# Mutations in an antibody Fv directed at an Aeromonas winged helix-turn-helix protein

An arginine on a β-strand was the most distinctive residue of the site, meeting the starting antibody through both a salt bridge and a hydrogen bond. It belonged to the target, a winged helix-turn-helix domain-containing protein from Aeromonas. All structures and binding outcomes described here were predicted computationally, and none was measured.

Target sequence: MDPDHAPHLHAFGRFVLDSKQLTLTRSQDGNPTSVRVSAAEARLLHFFLTHAGCLHSKETLLAIGWDGRPVSASSLPVAIANLRRYLDTPEQEAVIRTLPRQGYLLMLSPAAMQAIPTTSPPP

Starting Fv: VH: QVQLVQSGAEVKKPGSSVKVSCKASGGSFSLQVTSWVRQAPGQGLEWMGGIFPLLDVANYAQKFQGRVTITADESTSTAYMELSSLRSEDTAVYYCARDNASSYDNSLYYWGRGTLVTVSS VL: DIQMTQSPSTLSASVGDRVTITCRASEGYDNTGAWYQQKPGKAPKLLIYKASSLYSGVPSRFSGSRSGTEFTLTISSLQPDDFATYYCQQSDEDDITFGGGTKVEIK

The predicted pose of the binder on its target:
């Protein structure tokens, strides 16, 4: 069972995605840091997290990230590049891979599958 | 740490097929993309395609679509590349190469020694 | 398809020289770059990944950089072991493409 039913909070490894506040928070040695993410980036990352290990086409990800709105050809590549930058840590707990001509997938390390709360209470 | 052992050199006639094997040791075979890259004598490197064994997903360069088949056997940690309808221009060294499972950049971190395929009439 | 134009095709240099090799991708926004060294009769060997990251065990005289669609490999002080052919590679959502190669020869 999932006693922590907070559908806008998505924990993986040392990260927490808040899909309402549009933040990605990482704990490093007990020191949380946050970055702001776009609405598209949050939707994409949430979709990846709920479908980790699955291959997704460009078309699927465009529909997820921008709610079916037409966007420029660079919108998805830019969002992926940003997500990769946010997730790029020495632990490599979450890696978005490109399979050329096939699409993208998120790979989670075993440690990242064991979600750890990364938000600290305020002092 | 990752080693890739390829099958031996082959001499083939035009119109036939060749199937080259690449046995991996070390690393995590299912989580690493195995790519095939060829090099004709005196020429540069040419990516042919690759396979992600976990999902059994192969992709191919446009030039080779329809002539190349790339497969993987997880039980033996072996990838295969089969090239059909051989022509003399297919004479080359065929390399297998693998990425790093924790990387997103599709760089080729580990290389086999290559398999010479000679196509002559 | 993305094309990689690598220059120069051949470069004559002496031990101790600074060597610069460039590759220009025809387009690309989320593509990454890599550099390989190849000696005659041997498989290529990775030097640089993600445009500028030095692979484990590669000497620090090798460095890579990126400016827009242009990727650069620099050897700060050429050594005897560095006479070889170098290839760039890009990778994006659609293609993996190699440059034509640069043969670095002893002057």
């Amino acid at each position: 069972m999932d006693p922590d039913h907070a559908p806008h909070l998505h924990a993986f490894g040392r990260f927490v995605l808040d899909s309402k506040q549009l933040t990605l928070t990482r704990s490093q040695d007990g020191n949380p840091t946050s970055v702001r993410v776009s609405a598209a980036e949050a939707r994409l990352l949430h979709f990846f997290l709920t479908h980790a290990g699955c291959l997704h086409s460009k078309e699927t990800l465009l529909a997820i990230g921008w709610d079916g709105r037409p966007v420029s050809a660079s919108s998805l590549p830019v969002a992926i590049a940003n997500l990769r930058r946010y997730l790029d840590t020495p632990e490599q707990e979450a890696v978005i891979r490109t399979l050329p001509r096939q699409g993208y997938l998120l790979m989670l390390s075993p440690a990242a599958m064991q979600a750890i709360p990364t938000t600290s209470p305020p002092p | 740490q990752v080693q890739l052992v390829q099958s031996g050199a082959e001499v083939k006639k035009p119109g036939s097929s060749v199937k080259v094997s690449c046995k991996a040791s070390g690393g995590s075979f299912s989580l690493q993309v195995t790519s095939w890259v060829r090099q004709a004598p005196g020429q540069g490197l040419e990516w042919m395609g690759g396979i992600f064994p976990l999902l059994d997903v192969a992709n191919y360069a446009q030039k080779f679509q329809g002539r190349v088949t790339i497969t993987a056997d997880e039980s033996t940690s072996t990838a295969y590349m089969e090239l059909s309808s051989l022509r003399s221009e297919d004479t080359a060294v065929y390399y297998c190469a693998r990425d790093n499972a924790s990387s997103y950049d599709n760089s080729l971190y580990y290389w086999g020694r290559g398999t010479l395929v000679t196509v002559s009439s | 398809d993305i094309q990689m134009t690598q220059s120069p095709s051949t470069l004559s240099a002496s031990v101790g020289d600074r060597v610069t090799i460039t590759c220009r991708a025809s387009e690309g926004y989320d593509n990454t770059g890599a550099w390989y060294q190849q000696k005659p009769g041997k498989a290529p060997k990775l030097l640089i990944y993600k445009a500028s990251s030095l692979y484990s065990g590669v000497p620090s005289r090798f460095s890579g950089s990126r400016s827009g669609t242009e990727f650069t490999l620099t050897i700060s002080s050429l050594q005897p072991d560095d006479f070889a052919t170098y290839y760039c590679q890009q990778s994006d959502e659609d293609d993996i493409t190699f440059g034509g190669g640069t043969k670095v020869e002893i002057k």

Residues were numbered sequentially along each chain, not by an antibody scheme. The arginine, target Arg97, paired with heavy-chain Asp99 and hydrogen-bonded to the backbone of heavy-chain Leu31. Heavy-chain Phe52 and Val57 covered a largely nonpolar patch around target Leu99. Light-chain Tyr29 and Asp30 lay against a target helix, while light-chain Glu93, Asp94 and Asp95 engaged target Lys58 and Arg101.

Each variant was built on and compared with the template, meaning the best design so far. Mutations were carried forward only when a variant became the template.

## Heavy-chain Leu54 to Met

Mutating heavy-chain Leu54 to Met in CDR-H2 left predicted affinity about the same. Leucine had only grazed target Met107, whereas the longer, more flexible methionine packed against it. The closer nonpolar contact brought no evident benefit.

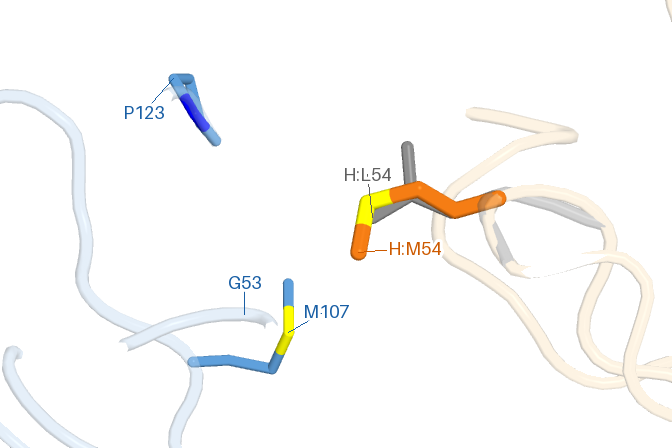
Heavy-chain Leu54 to Met with target Gly53, Met107 and Pro123, showing the old side chain in gray, the new one in orange and target residues in blue. Only one of the repeated predictions is pictured each time, with dashes for its possible hydrogen bonds; the text counts only contacts that most of the models share.

## Light-chain Tyr29 to Ser

With light-chain Tyr29 changed to Ser in CDR-L1, predicted affinity was essentially unchanged. The small serine gave up most of the ring's packing on target Val78. Elsewhere, the heavy-chain Ala58 backbone bonded to target Gln102, heavy-chain Asn59 met target Pro100, and light-chain Glu93 met target Pro77, which may have offset the loss.

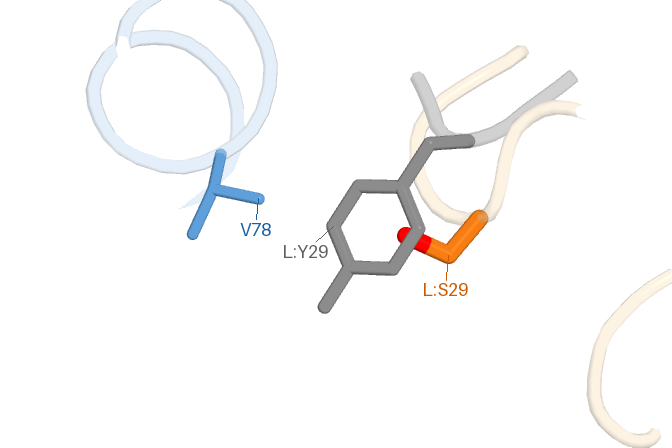
Light-chain Tyr29 to Ser beside target Val78.

## Light-chain Tyr29 to Phe

Light-chain Tyr29 to Phe made no appreciable difference to predicted affinity. Lacking its hydroxyl, the ring rested on target Ser74 and Pro77 instead of Val78, and heavy-chain Asn59 gained packing on target Pro100. The hydroxyl therefore appeared dispensable.

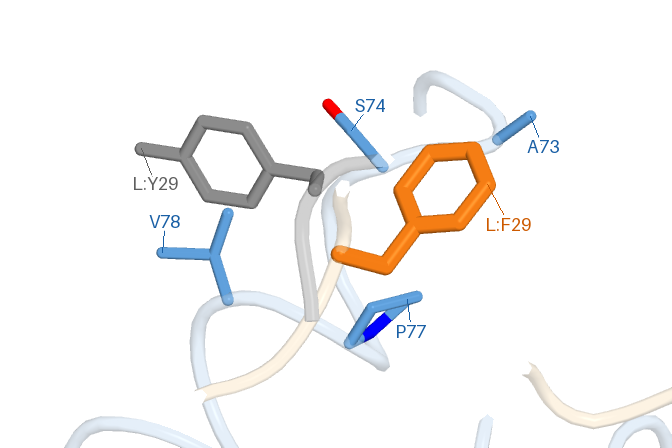
Light-chain Tyr29 to Phe with target Ala73, Ser74, Pro77 and Val78.

## Light-chain Asp30 to Ile and Asp92 to Val

The variant combining light-chain Asp30 to Ile in CDR-L1 and Asp92 to Val in CDR-L3 roughly matched the template in predicted affinity. Asp30 had leaned on target Pro77, but isoleucine found no stable partner. Val92, like the aspartate, only brushed target Thr98 and Pro100, and light-chain Ile96 lost its packing on that proline. Neither hydrophobic replacement created new packing.

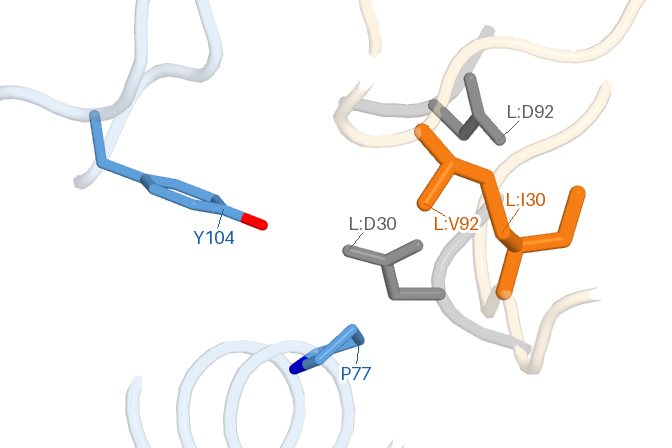
Light-chain Asp30 to Ile and Asp92 to Val with target Pro77 and Tyr104.

## Light-chain Thr32 to Asn and Asp92 to Ser

Light-chain Thr32 to Asn together with Asp92 to Ser gave higher predicted affinity, and this variant became the template. The contacts did not explain the gain: position 32, in CDR-L1, had no lasting contact before or after, and position 92 stayed at the fringe of target Thr98 and Pro100. An effect on loop shape or local charge was possible, but neither mutation could be credited alone.

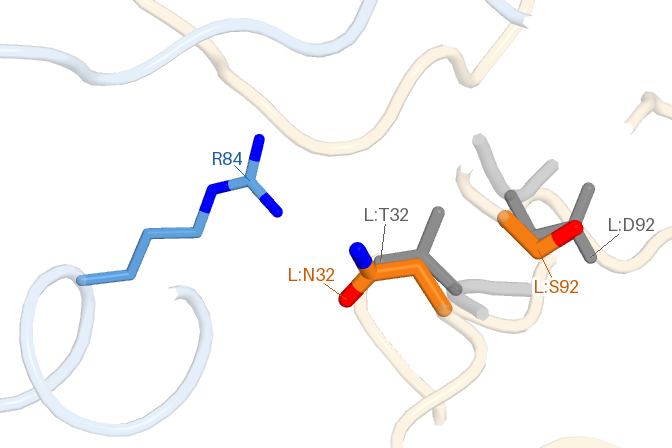
Light-chain Thr32 to Asn and Asp92 to Ser with target Arg84.

## Heavy-chain Ser103 to Asp

After mutation of heavy-chain Ser103 to Asp in CDR-H3, predicted affinity held steady. Serine had made glancing contact with target Val95 and Arg97, and aspartate added only a similar touch on target Gln92. Despite its proximity to the arginine, the new carboxylate formed no salt bridge.

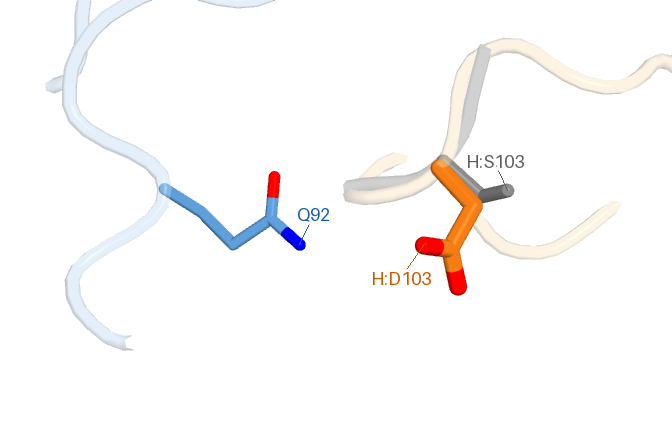
Heavy-chain Ser103 to Asp near target Gln92.

## Heavy-chain Ala58 to Glu and Ser102 to Gly

Pairing heavy-chain Ala58 to Glu in CDR-H2 with Ser102 to Gly in CDR-H3 had little effect on predicted affinity. Position 58 kept its hydrogen bond to target Gln102, made through the antibody backbone. Serine had packed on target Gln92, whereas glycine merely skimmed Gln92 and Val95. In possible compensation, the heavy-chain Ser103 backbone bonded to target Arg97 and heavy-chain Tyr104 settled on target Val95.

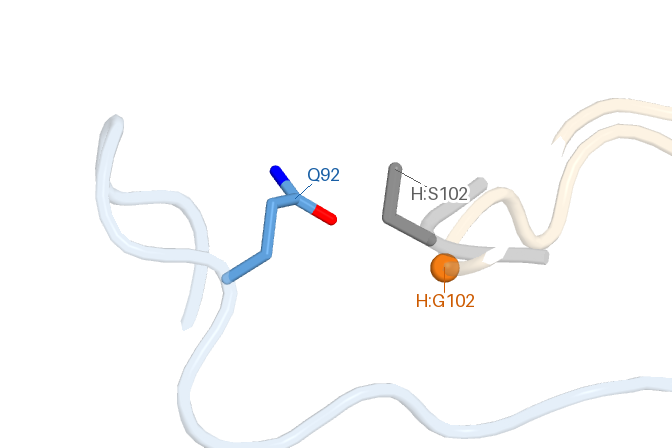
Heavy-chain Ser102 to Gly near target Gln92.

## Heavy-chain Asp99 to Tyr

Heavy-chain Asp99 to Tyr in CDR-H3 lowered predicted affinity. The aspartate had formed a salt bridge with target Arg97, which the bulky, neutral tyrosine scarcely contacted. Loss of that charge pairing was the likely cause, and a new salt bridge between light-chain Lys50 and target Asp88 did not make up for it.

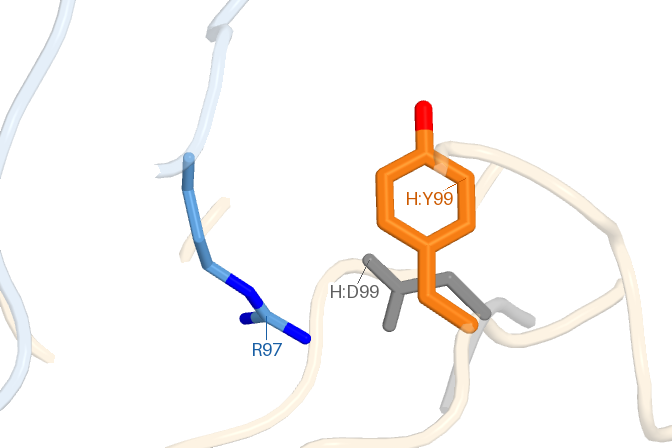
Heavy-chain Asp99 to Tyr beside target Arg97.

## Light-chain Tyr29 to Val and Ser92 to Thr

When light-chain Tyr29 to Val was combined with Ser92 to Thr, predicted affinity was lower. In this template Tyr29 lay on target Ser74, whereas valine made only marginal contact with target Pro77 and Ala81. Position 92 remained peripheral to target Thr98 and Pro100.

Light-chain Asp30 also lost its packing on target Ala81, although heavy-chain Trp47 reached target Pro100, and heavy-chain Tyr104 gained a backbone hydrogen bond to target Arg84 and packing on target Asp88. A looser fit of CDR-L1 along the helix may have outweighed these additions, but the two mutations were not separated.

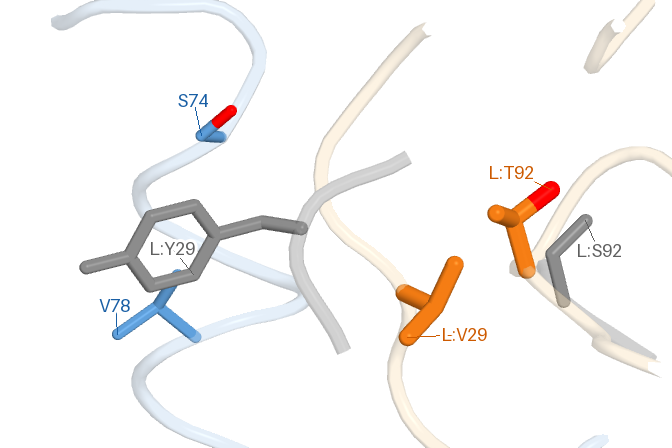
Light-chain Tyr29 to Val and Ser92 to Thr with target Ser74 and Val78.

## Heavy-chain Leu54 to Thr and light-chain Tyr29 to His

The variant carrying heavy-chain Leu54 to Thr and light-chain Tyr29 to His had lower predicted affinity than the template. The shorter threonine lost leucine's faint contact with target Met107, while histidine sat on target Ser74 as tyrosine had. These small differences did not clearly account for the decline, and either mutation could have contributed.

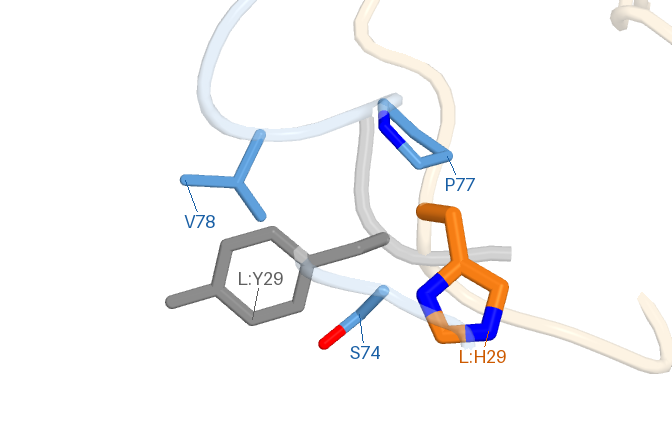
Light-chain Tyr29 to His with target Ser74, Pro77 and Val78.

## Light-chain Asp30 to Ser

Light-chain Asp30 to Ser was neutral for predicted affinity. Aspartate had rested on target Ala81, whereas serine packed against target Pro77 and hydrogen-bonded to its backbone. One contact with the helix seemed to have been traded for another of similar value.

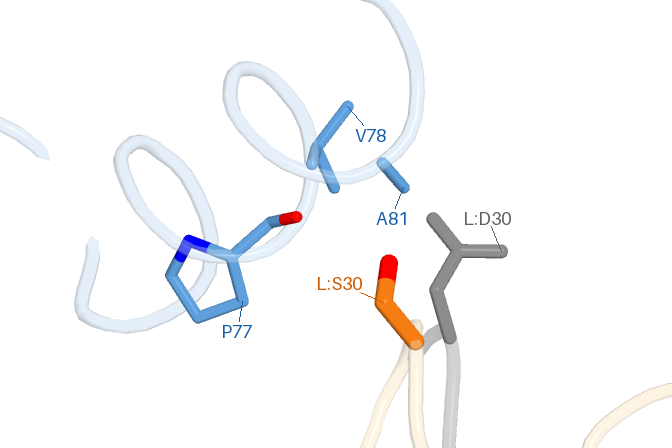
Light-chain Asp30 to Ser with target Pro77, Val78 and Ala81.

## Heavy-chain Val33 to Tyr

Changing heavy-chain Val33 to Tyr in CDR-H1 resulted in lower predicted affinity. Valine had sat just within reach of target Arg97 and Leu99. Tyrosine packed on target Leu99 and Pro100, but light-chain Asp30 came away from target Ala81. The large ring may have shifted how the Fv was seated, adding local contact at a cost to the overall fit.

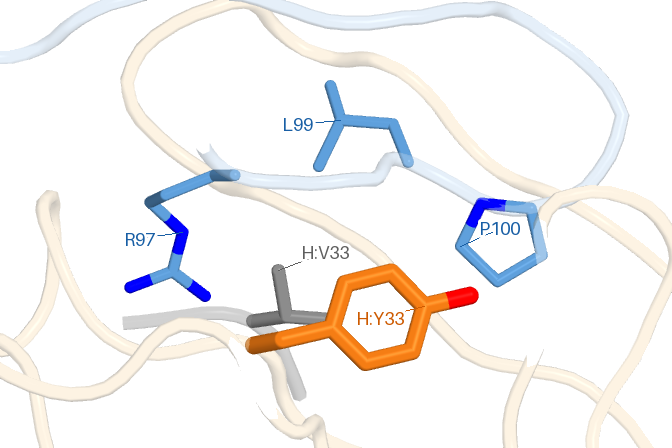
Heavy-chain Val33 to Tyr with target Arg97, Leu99 and Pro100.

## Heavy-chain Ala58 to Gly

Heavy-chain Ala58 to Gly left predicted affinity where it had been. The backbone hydrogen bond to target Gln102 survived, as it had with glutamate, suggesting that the side chain mattered little here.

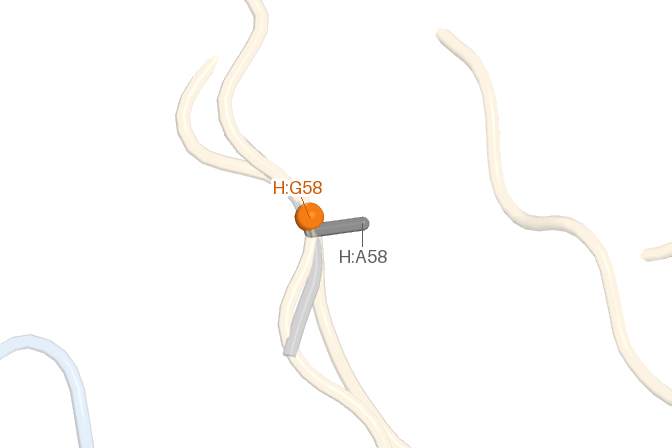
Heavy-chain Ala58 to Gly, with no target residue close enough to be drawn.

## Heavy-chain Val57 to Tyr

With heavy-chain Val57 mutated to Tyr in CDR-H2, predicted affinity was far lower. Valine had nestled against target Leu55, Leu99 and Gln102. The tyrosine variant could not be placed reliably on the target, so its contacts were unknown. A plausible reading was that a space suited to a compact, branched side chain could not accept a long aromatic one.

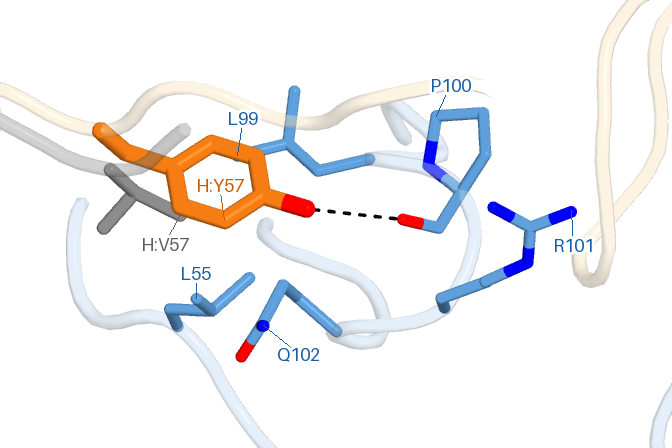
Heavy-chain Val57 to Tyr with target Leu55, Leu99, Pro100, Arg101 and Gln102.

## Heavy-chain Ser102 to Met

Heavy-chain Ser102 to Met yielded higher predicted affinity and was adopted into the template. Whereas serine had lain against target Gln92, methionine extended across target Val95, Met107, Leu108 and Ser109. Heavy-chain Tyr104 also gained packing on target Val95. The long, flexible side chain probably helped by covering a mostly hydrophobic surface that serine and glycine were too small to span. The same tyrosine contact had appeared in the glycine-containing variant without a net gain, which pointed to methionine's own packing.

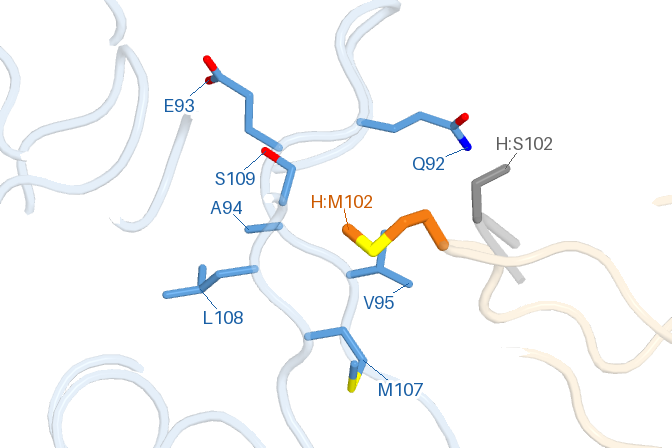
Heavy-chain Ser102 to Met with target residues including Gln92, Val95, Met107, Leu108 and Ser109.

## Heavy-chain Ser28 to Asn and Ser30 to Arg

Introducing heavy-chain Ser28 to Asn and Ser30 to Arg in CDR-H1 did not noticeably alter predicted affinity. Neither position held a persistent contact before or after mutation, consistent with both lying outside the interface.

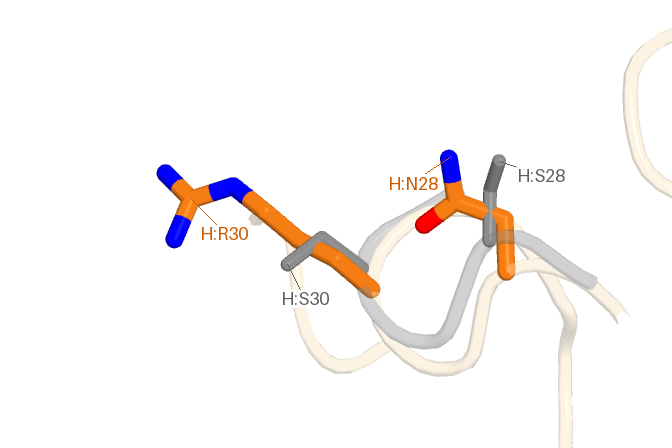
Heavy-chain Ser28 to Asn and Ser30 to Arg, with no target residue near enough to be shown.

## The resulting design and the preferences of the site

The best design carried light-chain Thr32 to Asn, light-chain Asp92 to Ser and heavy-chain Ser102 to Met. Its predicted affinity was far higher than that of the starting Fv, and its interface was modelled with moderate confidence.

Final Fv: VH: QVQLVQSGAEVKKPGSSVKVSCKASGGSFSLQVTSWVRQAPGQGLEWMGGIFPLLDVANYAQKFQGRVTITADESTSTAYMELSSLRSEDTAVYYCARDNAMSYDNSLYYWGRGTLVTVSS VL: DIQMTQSPSTLSASVGDRVTITCRASEGYDNNGAWYQQKPGKAPKLLIYKASSLYSGVPSRFSGSRSGTEFTLTISSLQPDDFATYYCQQSSEDDITFGGGTKVEIK

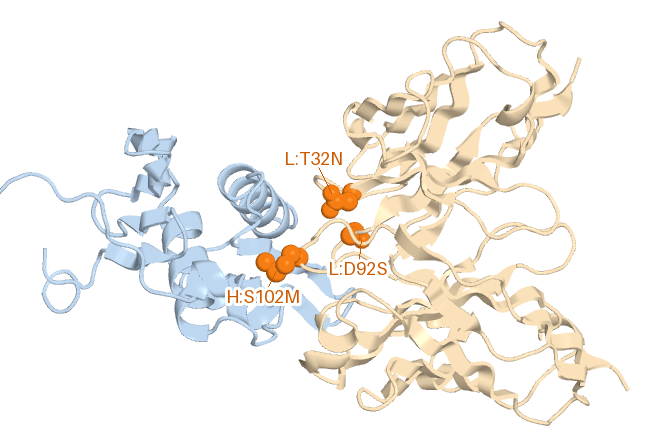
The whole final complex, with the target in pale blue, the Fv in pale orange and side chains that differ from the start as orange spheres.

The predictions favored a binder that combined charge pairing with well-sized nonpolar side chains around the target segment from Arg97 to Gln102. In the heavy chain, this meant an aspartate at 99 facing target Arg97, a compact valine at 57 against target Leu55 and Leu99, and a long hydrophobic residue such as methionine at 102 over target Val95, Met107 and Leu108.

Other positions supported the modelled interface but were never mutated. Heavy-chain Phe52 covered target Leu99, Leu105 and Met107, heavy-chain Tyr104 lay on target Arg84 and Val95, and heavy-chain Leu31 and Asn106 hydrogen-bonded to target Arg97 and Thr98, respectively. Light-chain Glu93 paired with target Lys58, the backbones of light-chain Glu93 and Asp94 held target Arg101, and light-chain Ile96 rested on target Pro100.

The predictions also favored light-chain Asn32 and Ser92 as a pair, for reasons not visible in the contacts. They tolerated the changes tried at heavy-chain 28, 30, 58 and 103 and light-chain 30. Light-chain 29 accepted serine or phenylalanine in the starting Fv, although later double mutants with valine or histidine there fared worse. Above all, the predictions argued against giving up the salt bridge to target Arg97 and against placing a bulky tyrosine at heavy-chain 33 or, especially, 57.